The target is a DUF721 domain-containing protein from Rheinheimera, or possibly one domain of it. Its site centres on an exposed strand, flanked by helices and a long loop, and the 91-residue minibinder lays its fourth strand alongside.

Target sequence: MASVKPGPEWLSRKLSARCQQQEQKLREVLQKLWPEWRQQGGLGLAYQLQFEHFPQSLLIHVLVPADQREPVLKALPGWQVQLQQTLFKKGIVLKPPLRHISVCSDFPQLDPRCFCVFAEHLTPSG

Starting binder: MVLRAVVRYSDGSRVEWRMRVTASPDTVDVELRIVSFDADGRPLSVAGIEAYGREGARAVIRYLERAAPRSRVAAYFARELRRVHRRVFGS

Folding the sequences together gives this model.
């Protein structure tokens, strides 16, 4: 009757798979929403998240030309609702206030680890 | 074109970079993905960018060039994307 509990390595792999699934669901939602956002002026989008605090940690930056900023800002509240509703269909619940989407003319710094100077002396692969 | 790199830090953590560049005779689309992991191999965070066309791809180049003084991977990705951008758009 004894159950065998896998060691820390197995738990790490299972957590990684769940994180990959959450990101994949997000990417599918963004791919579904992107055509409309692009039609209204989007040149691209960036997303960032911390898995520990997902989904509330989700931030999306929509890249637009400067002359399209005002029309996109007017559309933004609707995009926030679309994001919430489409993520809900995937089992991802965003709670008010809905402040997950911003507009930018240049992508901001997305992940502090990407810019950590003291640690990036290691050998890249590929 | 797909570029990949893994950066490992002294605390045992790592960051995985991947950039896919899709070029045609008249456009360039870019997907960039950066995933960080803690020392136990657990994913901590992800950042992704999808950008399209001359202006979208140029915005990714600017992003990578801002990171380049602090990241050899960013510098490498920037050089390669700029080469593609110049080939397709002439600049």

All structures and effects on binding here are a prediction model's estimates, not measurements. Each candidate makes substitutions in the incumbent, the best binder so far.

## Ser45 and Arg72

Would Ser45→Pro with Arg72→Met be worth keeping? No, predicted binding declines sharply. Pro45, in the pairing strand, still touches target Gln50 and adds Pro112, but the binder shifts and its Leu44 loses a backbone hydrogen bond to target Phe51. Helix position 72 had only grazed the target, so proline distorting the strand is the likelier cause, though it is not tested alone.

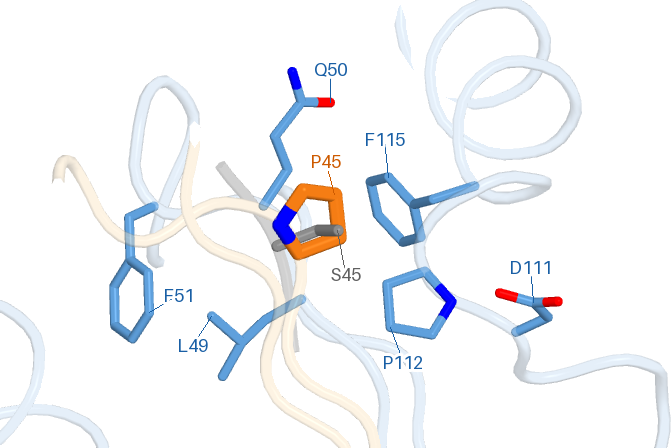
Ser45→Pro near target Gln50, Phe51 and Pro112, with the old side chain gray, the new one orange and target residues blue. These views use one predicted model apiece and draw its polar contacts as dashes; the description keeps to bonds found in a majority of the models.

## Arg8 and Glu55

Do Arg8→Tyr and Glu55→Thr strengthen or weaken the complex? They are predicted to weaken it greatly. Position 8, on the first strand, loses a marginal contact, while Thr55, in the first helix, lies against target Leu43 as glutamate did. These contacts do not explain the drop.

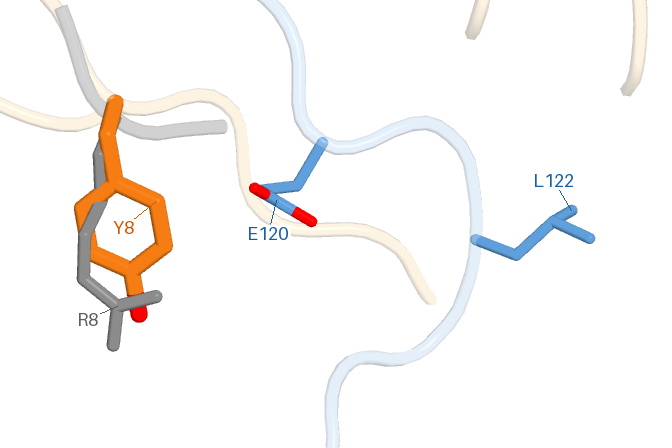
Arg8→Tyr with target Glu120 and Leu122.

## Val46 and Glu55

Do Val46→Ile and Glu55→Val make the association less stable? Yes, in the model it becomes less stable. Ile46, in the pairing strand, keeps target Glu23 and Phe51 but no longer packs against Tyr47 or Leu49, while Val55 still meets target Leu43. The longer side chain at 46 may fit less well, but either substitution could be responsible.

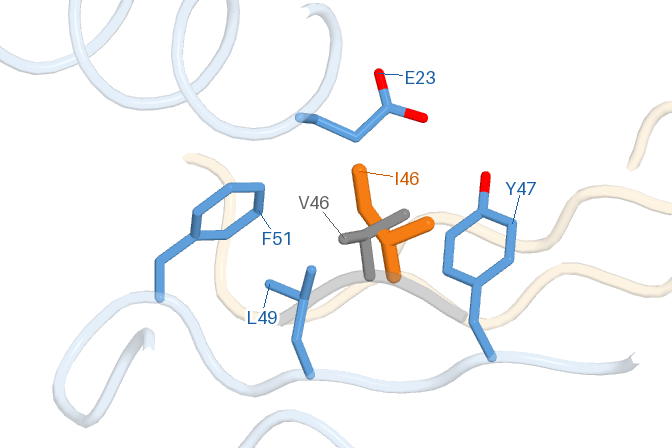
Val46→Ile among target Glu23, Tyr47, Leu49 and Phe51.

## Arg8 and Glu50

With Arg8→Trp and Glu50→Lys, would the complex be more or less stable? About equally stable, by prediction. Trp8 makes no lasting contact. Lys50, in the pairing strand, gives up the salt bridge to target Arg27 but keeps its backbone bond to target Leu45. A new bridge from binder Asp11 to target Arg113 may compensate.

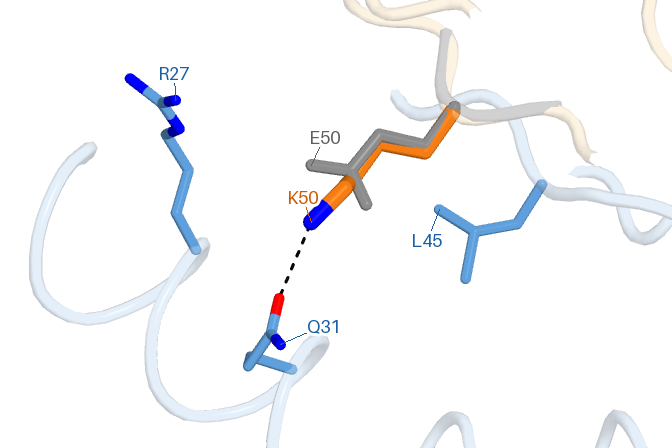
Glu50→Lys beside target Arg27, Gln31 and Leu45.

## Ala59

Does Ala59→Gln outperform the incumbent at binding? No, it is predicted to underperform. Both residues reach from the first helix to target Leu63 and Phe107, but with glutamine the binder moves and its loop loses target Ser12 and Leu15. This hydrophobic spot probably suits a small, nonpolar side chain.

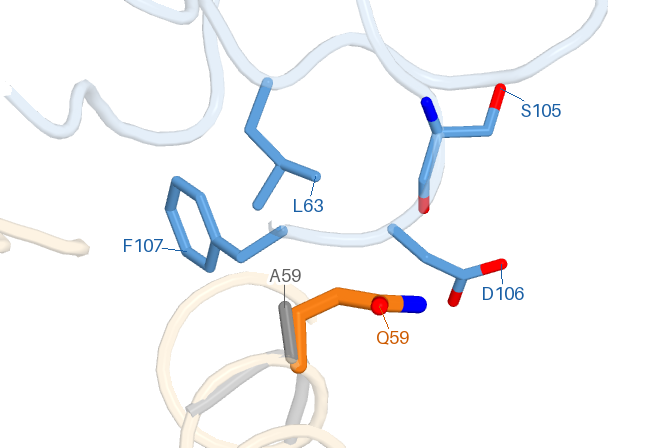
Ala59→Gln near target Leu63 and Phe107, with the old binder laid onto the new pose.

## Ala5 and Ile49

Is Ala5→Val with Ile49→Ser harmful or helpful? Very harmful, the model suggests. Ile49, in the pairing strand, packs against target Ala46, Phe107 and Leu110; serine retains only Ala46, and the binder shifts. Position 5 was hardly in contact, so lost hydrophobic packing at 49 is the more plausible cause.

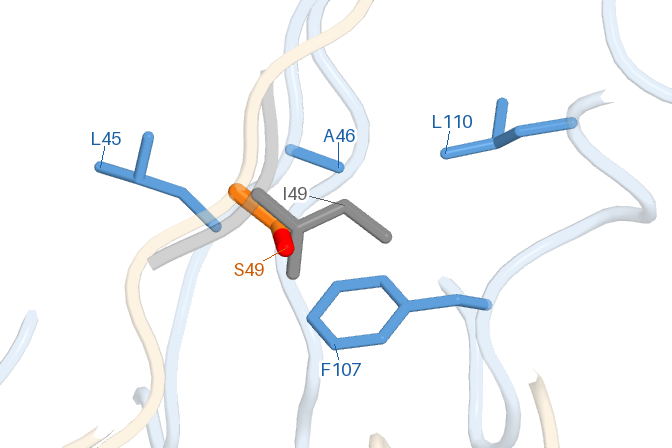
Ile49→Ser with target Ala46, Phe107 and Leu110.

## Val46

Would Val46→Lys be worth adopting? No, predicted binding declines. Lysine keeps valine's partners and adds a salt bridge to target Glu23, while binder Tyr9 and Arg42 lose packing elsewhere. The bridge may not repay the cost of placing a charge among target Tyr47, Leu49 and Phe51.

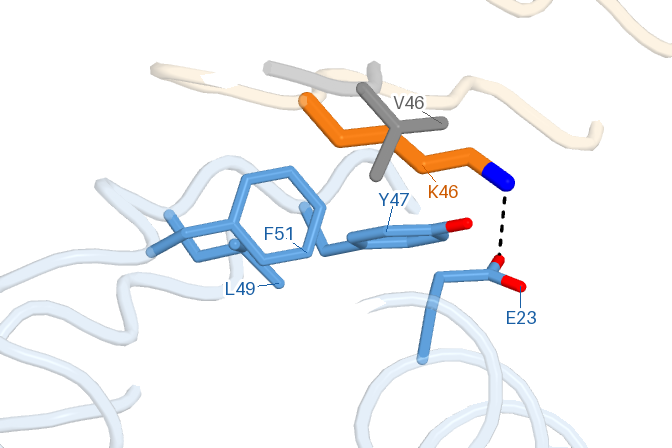
Val46→Lys among target Glu23, Tyr47, Leu49 and Phe51.

## Asp40

Does Asp40→Gln strengthen or weaken the complex? Neither, according to the model. This loop residue bonds to target Ser12 through its backbone, which glutamine does equally well.

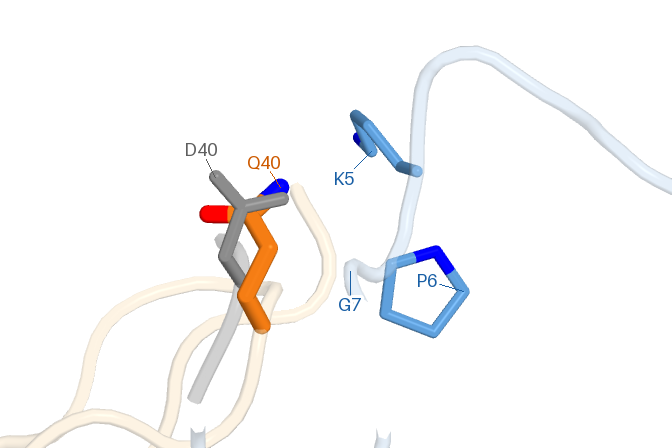
Asp40→Gln near target Lys5, Pro6 and Gly7.

## Arg8

Does Arg8→Val make the association less stable? No, predicted stability is about the same, although the binder shifts. Arginine brushes target Ala119 and valine brushes target Met1. The tolerance of this peripheral position hints that Glu55→Thr caused the earlier drop, without establishing it.

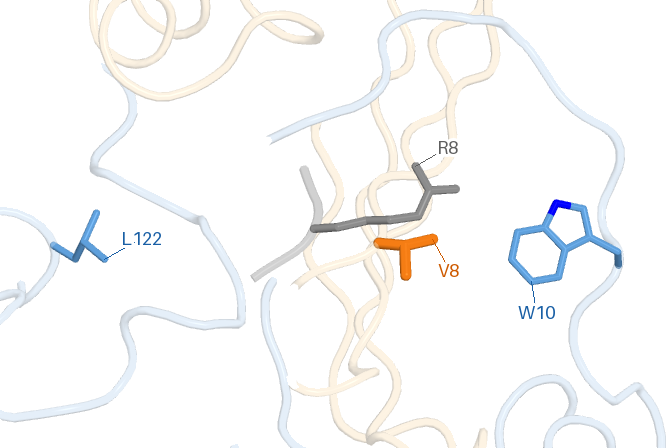
Arg8→Val with target Trp10 and Leu122.

## Ser36

With Ser36→Arg, would the complex be more or less stable? It is modelled as about equally stable. Serine, on the third strand, has no steady contact. Arginine packs against target Arg113, but binder Tyr9 stops doing so, perhaps an even exchange.

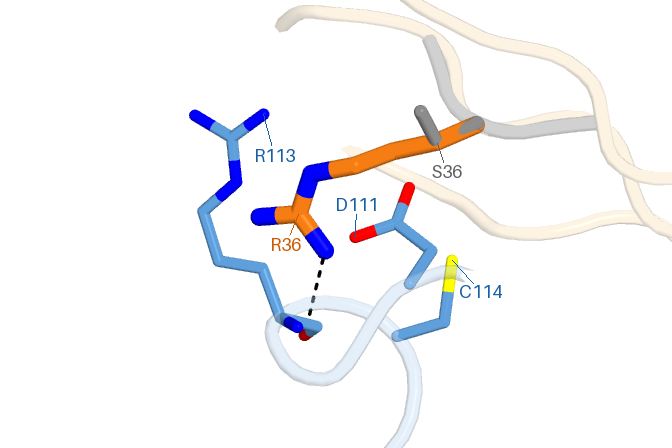
Ser36→Arg near target Asp111, Arg113 and Cys114.

## Glu50

Does Glu50→Arg outperform the incumbent? No, they are predicted to bind alike. As with lysine, the bridge to target Arg27 disappears and the backbone bond to target Leu45 stays. That bridge evidently contributes little overall, as is common for exposed ion pairs.

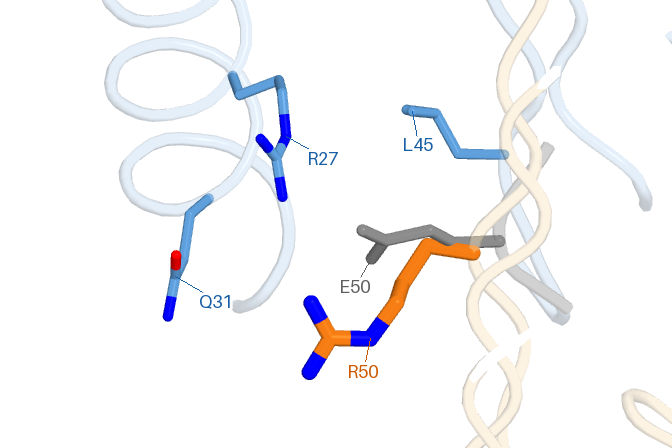
Glu50→Arg beside target Arg27, Gln31 and Leu45.

## Gly56

Is Gly56→Lys harmful or helpful? Very harmful, by prediction. Glycine, in the first helix, sits just off target Leu43 and Leu63. Lysine presses on Leu43 and brings its positive charge near target Arg38; the binder moves and loses contacts with target Ser12, Leu15 and Arg113. Crowding and repulsion may both contribute.

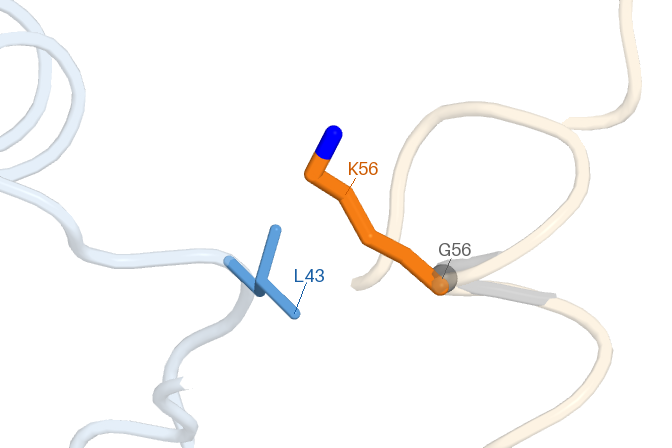
Gly56→Lys beside target Leu43, with the old binder laid onto the new pose.

## Glu50 again

Would Glu50→Phe be worth keeping? Yes, predicted binding improves, and this candidate becomes the incumbent. In place of the salt bridge, the ring packs against target Arg27, Gln31, Leu45 and Tyr47, with the backbone bond intact. Since glutamate, lysine and arginine perform alike here, covering this surface seems more valuable than matching its charge.

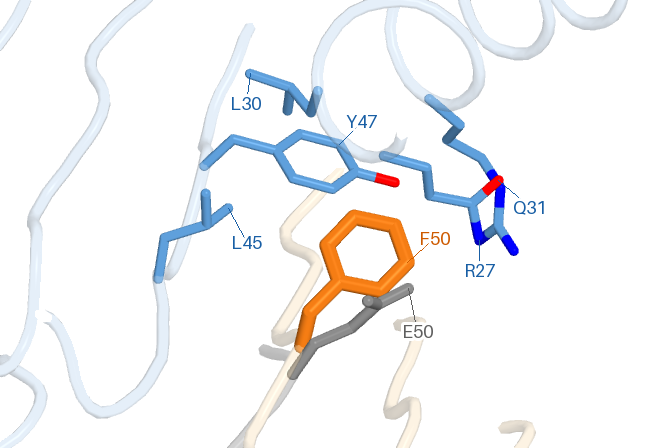
Glu50→Phe among target Arg27, Gln31, Leu45 and Tyr47.

## Ala51

Does Ala51→Trp strengthen or weaken the complex? It weakens the modelled complex considerably. Alanine, in the pairing strand, touches target Phe107, and tryptophan also reaches Gly44 and Leu63. However, binder Tyr52 loses its backbone bond to target Leu43, suggesting that the bulky ring pries the strands apart.

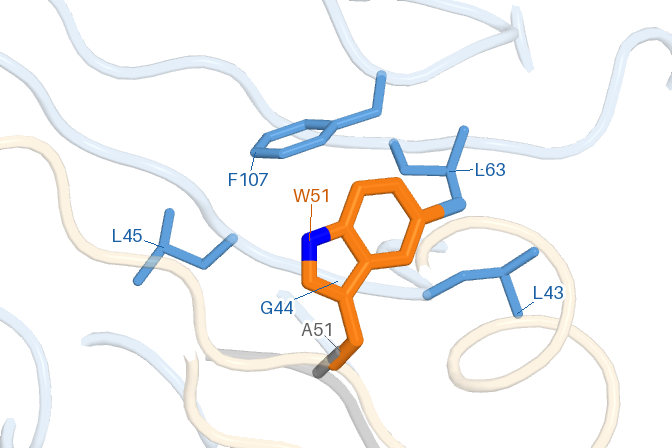
Ala51→Trp among target Leu43, Gly44, Leu63 and Phe107.

## Glu31

Does Glu31→Gln make the association less stable? No, computed stability barely changes. This third-strand residue exchanges a salt bridge with target Arg27 for a faint contact with target Gln31. Another bridge to Arg27 thus appears dispensable.

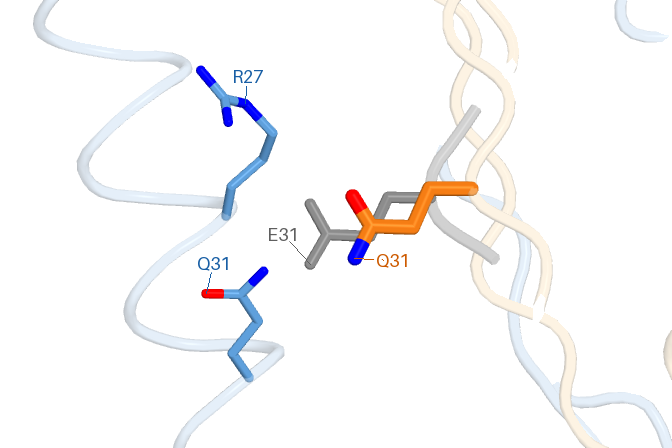
Glu31→Gln near target Arg27 and Gln31.

## Ser45 and Gly48

With Ser45→Ala and Gly48→Val, would the complex be more or less stable? More stable, the model predicts, and both substitutions enter the incumbent. Ala45 stays against target Gln50 and replaces the incumbent's hydrogen bond to the target Pro112 backbone with packing. Val48 keeps its backbone bond to target Tyr47 and now packs against that residue too, although binder Val46 ceases to. Added nonpolar contact and valine's preference for strands could both help; the two substitutions cannot be credited separately.

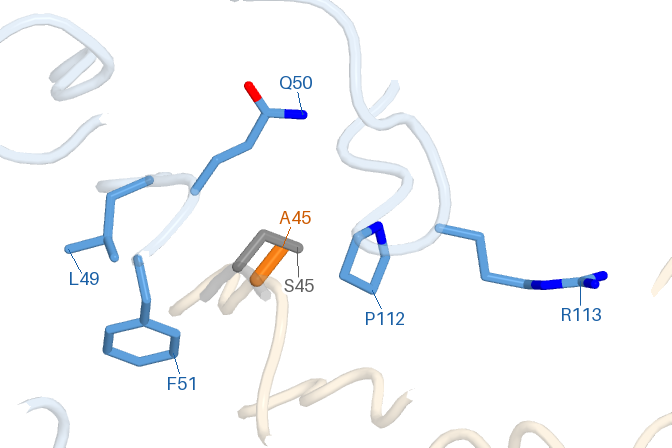
Ser45→Ala near target Gln50, Phe51 and Pro112.

## Ala45 and Val46

Does Ala45→Tyr with Val46→Arg outperform the incumbent? No, it is predicted to underperform by a wide margin. Tyr45 leaves target Gln50 and hydrogen-bonds to Gln48, Arg46 adds a salt bridge to target Glu23, and binder Pro43 loses target Cys19. Arginine may share lysine's difficulty at 46, but tyrosine's bulk could also be responsible.

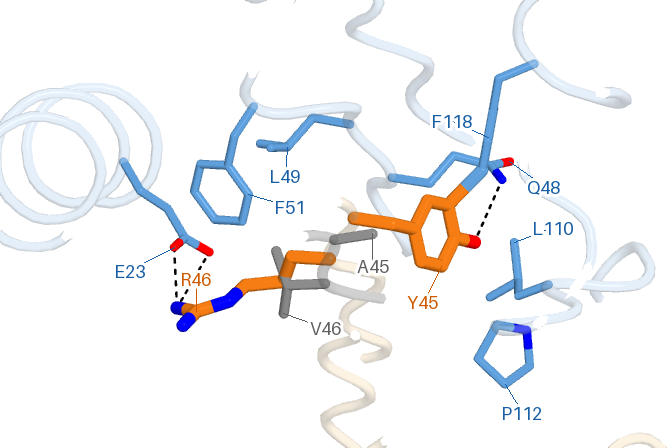
Val46→Arg and Ala45→Tyr near target Glu23, Gln48, Phe51 and Pro112.

## The resulting binder

The best design carries Glu50→Phe, Ser45→Ala and Gly48→Val. Its predicted binding is far better than the starting binder's, and the model is confident in its interface.

Final binder: MVLRAVVRYSDGSRVEWRMRVTASPDTVDVELRIVSFDADGRPLAVAVIFAYGREGARAVIRYLERAAPRSRVAAYFARELRRVHRRVFGS

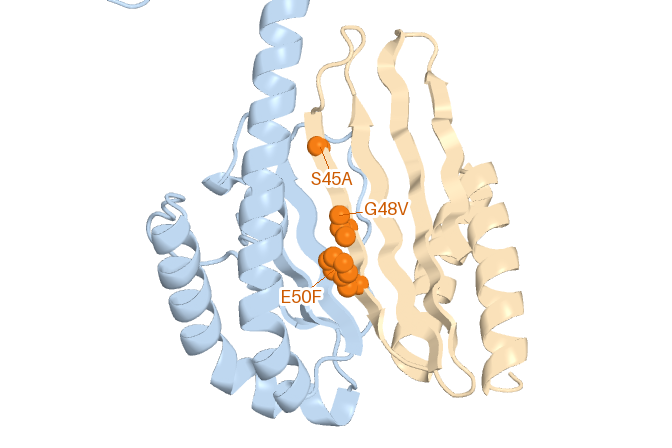
The final complex, with the target pale blue, the binder pale orange and the side chains that differ from the start as orange spheres.

The predictions favor an unbroken strand pairing, with binder residues 44, 46, 48, 50 and 52 bonded to the backbone of target Phe51, Leu49, Tyr47, Leu45 and Leu43. Along it they favor nonpolar side chains: valine at 46, isoleucine at 49 against target Phe107 and Leu110, phenylalanine at 50 near target Tyr47, and Ala45 together with Val48.

Binder positions 51, 56 and 59, near target Leu63, appear to need small residues, while 8, 31, 36 and 40 tolerate some change. Glu55 is prudent to retain, since both candidates replacing it fare worse, though neither isolates it. The predictions argue against proline in the pairing strand, bulk where the chains approach closely, and trading hydrophobic residues for salt bridges.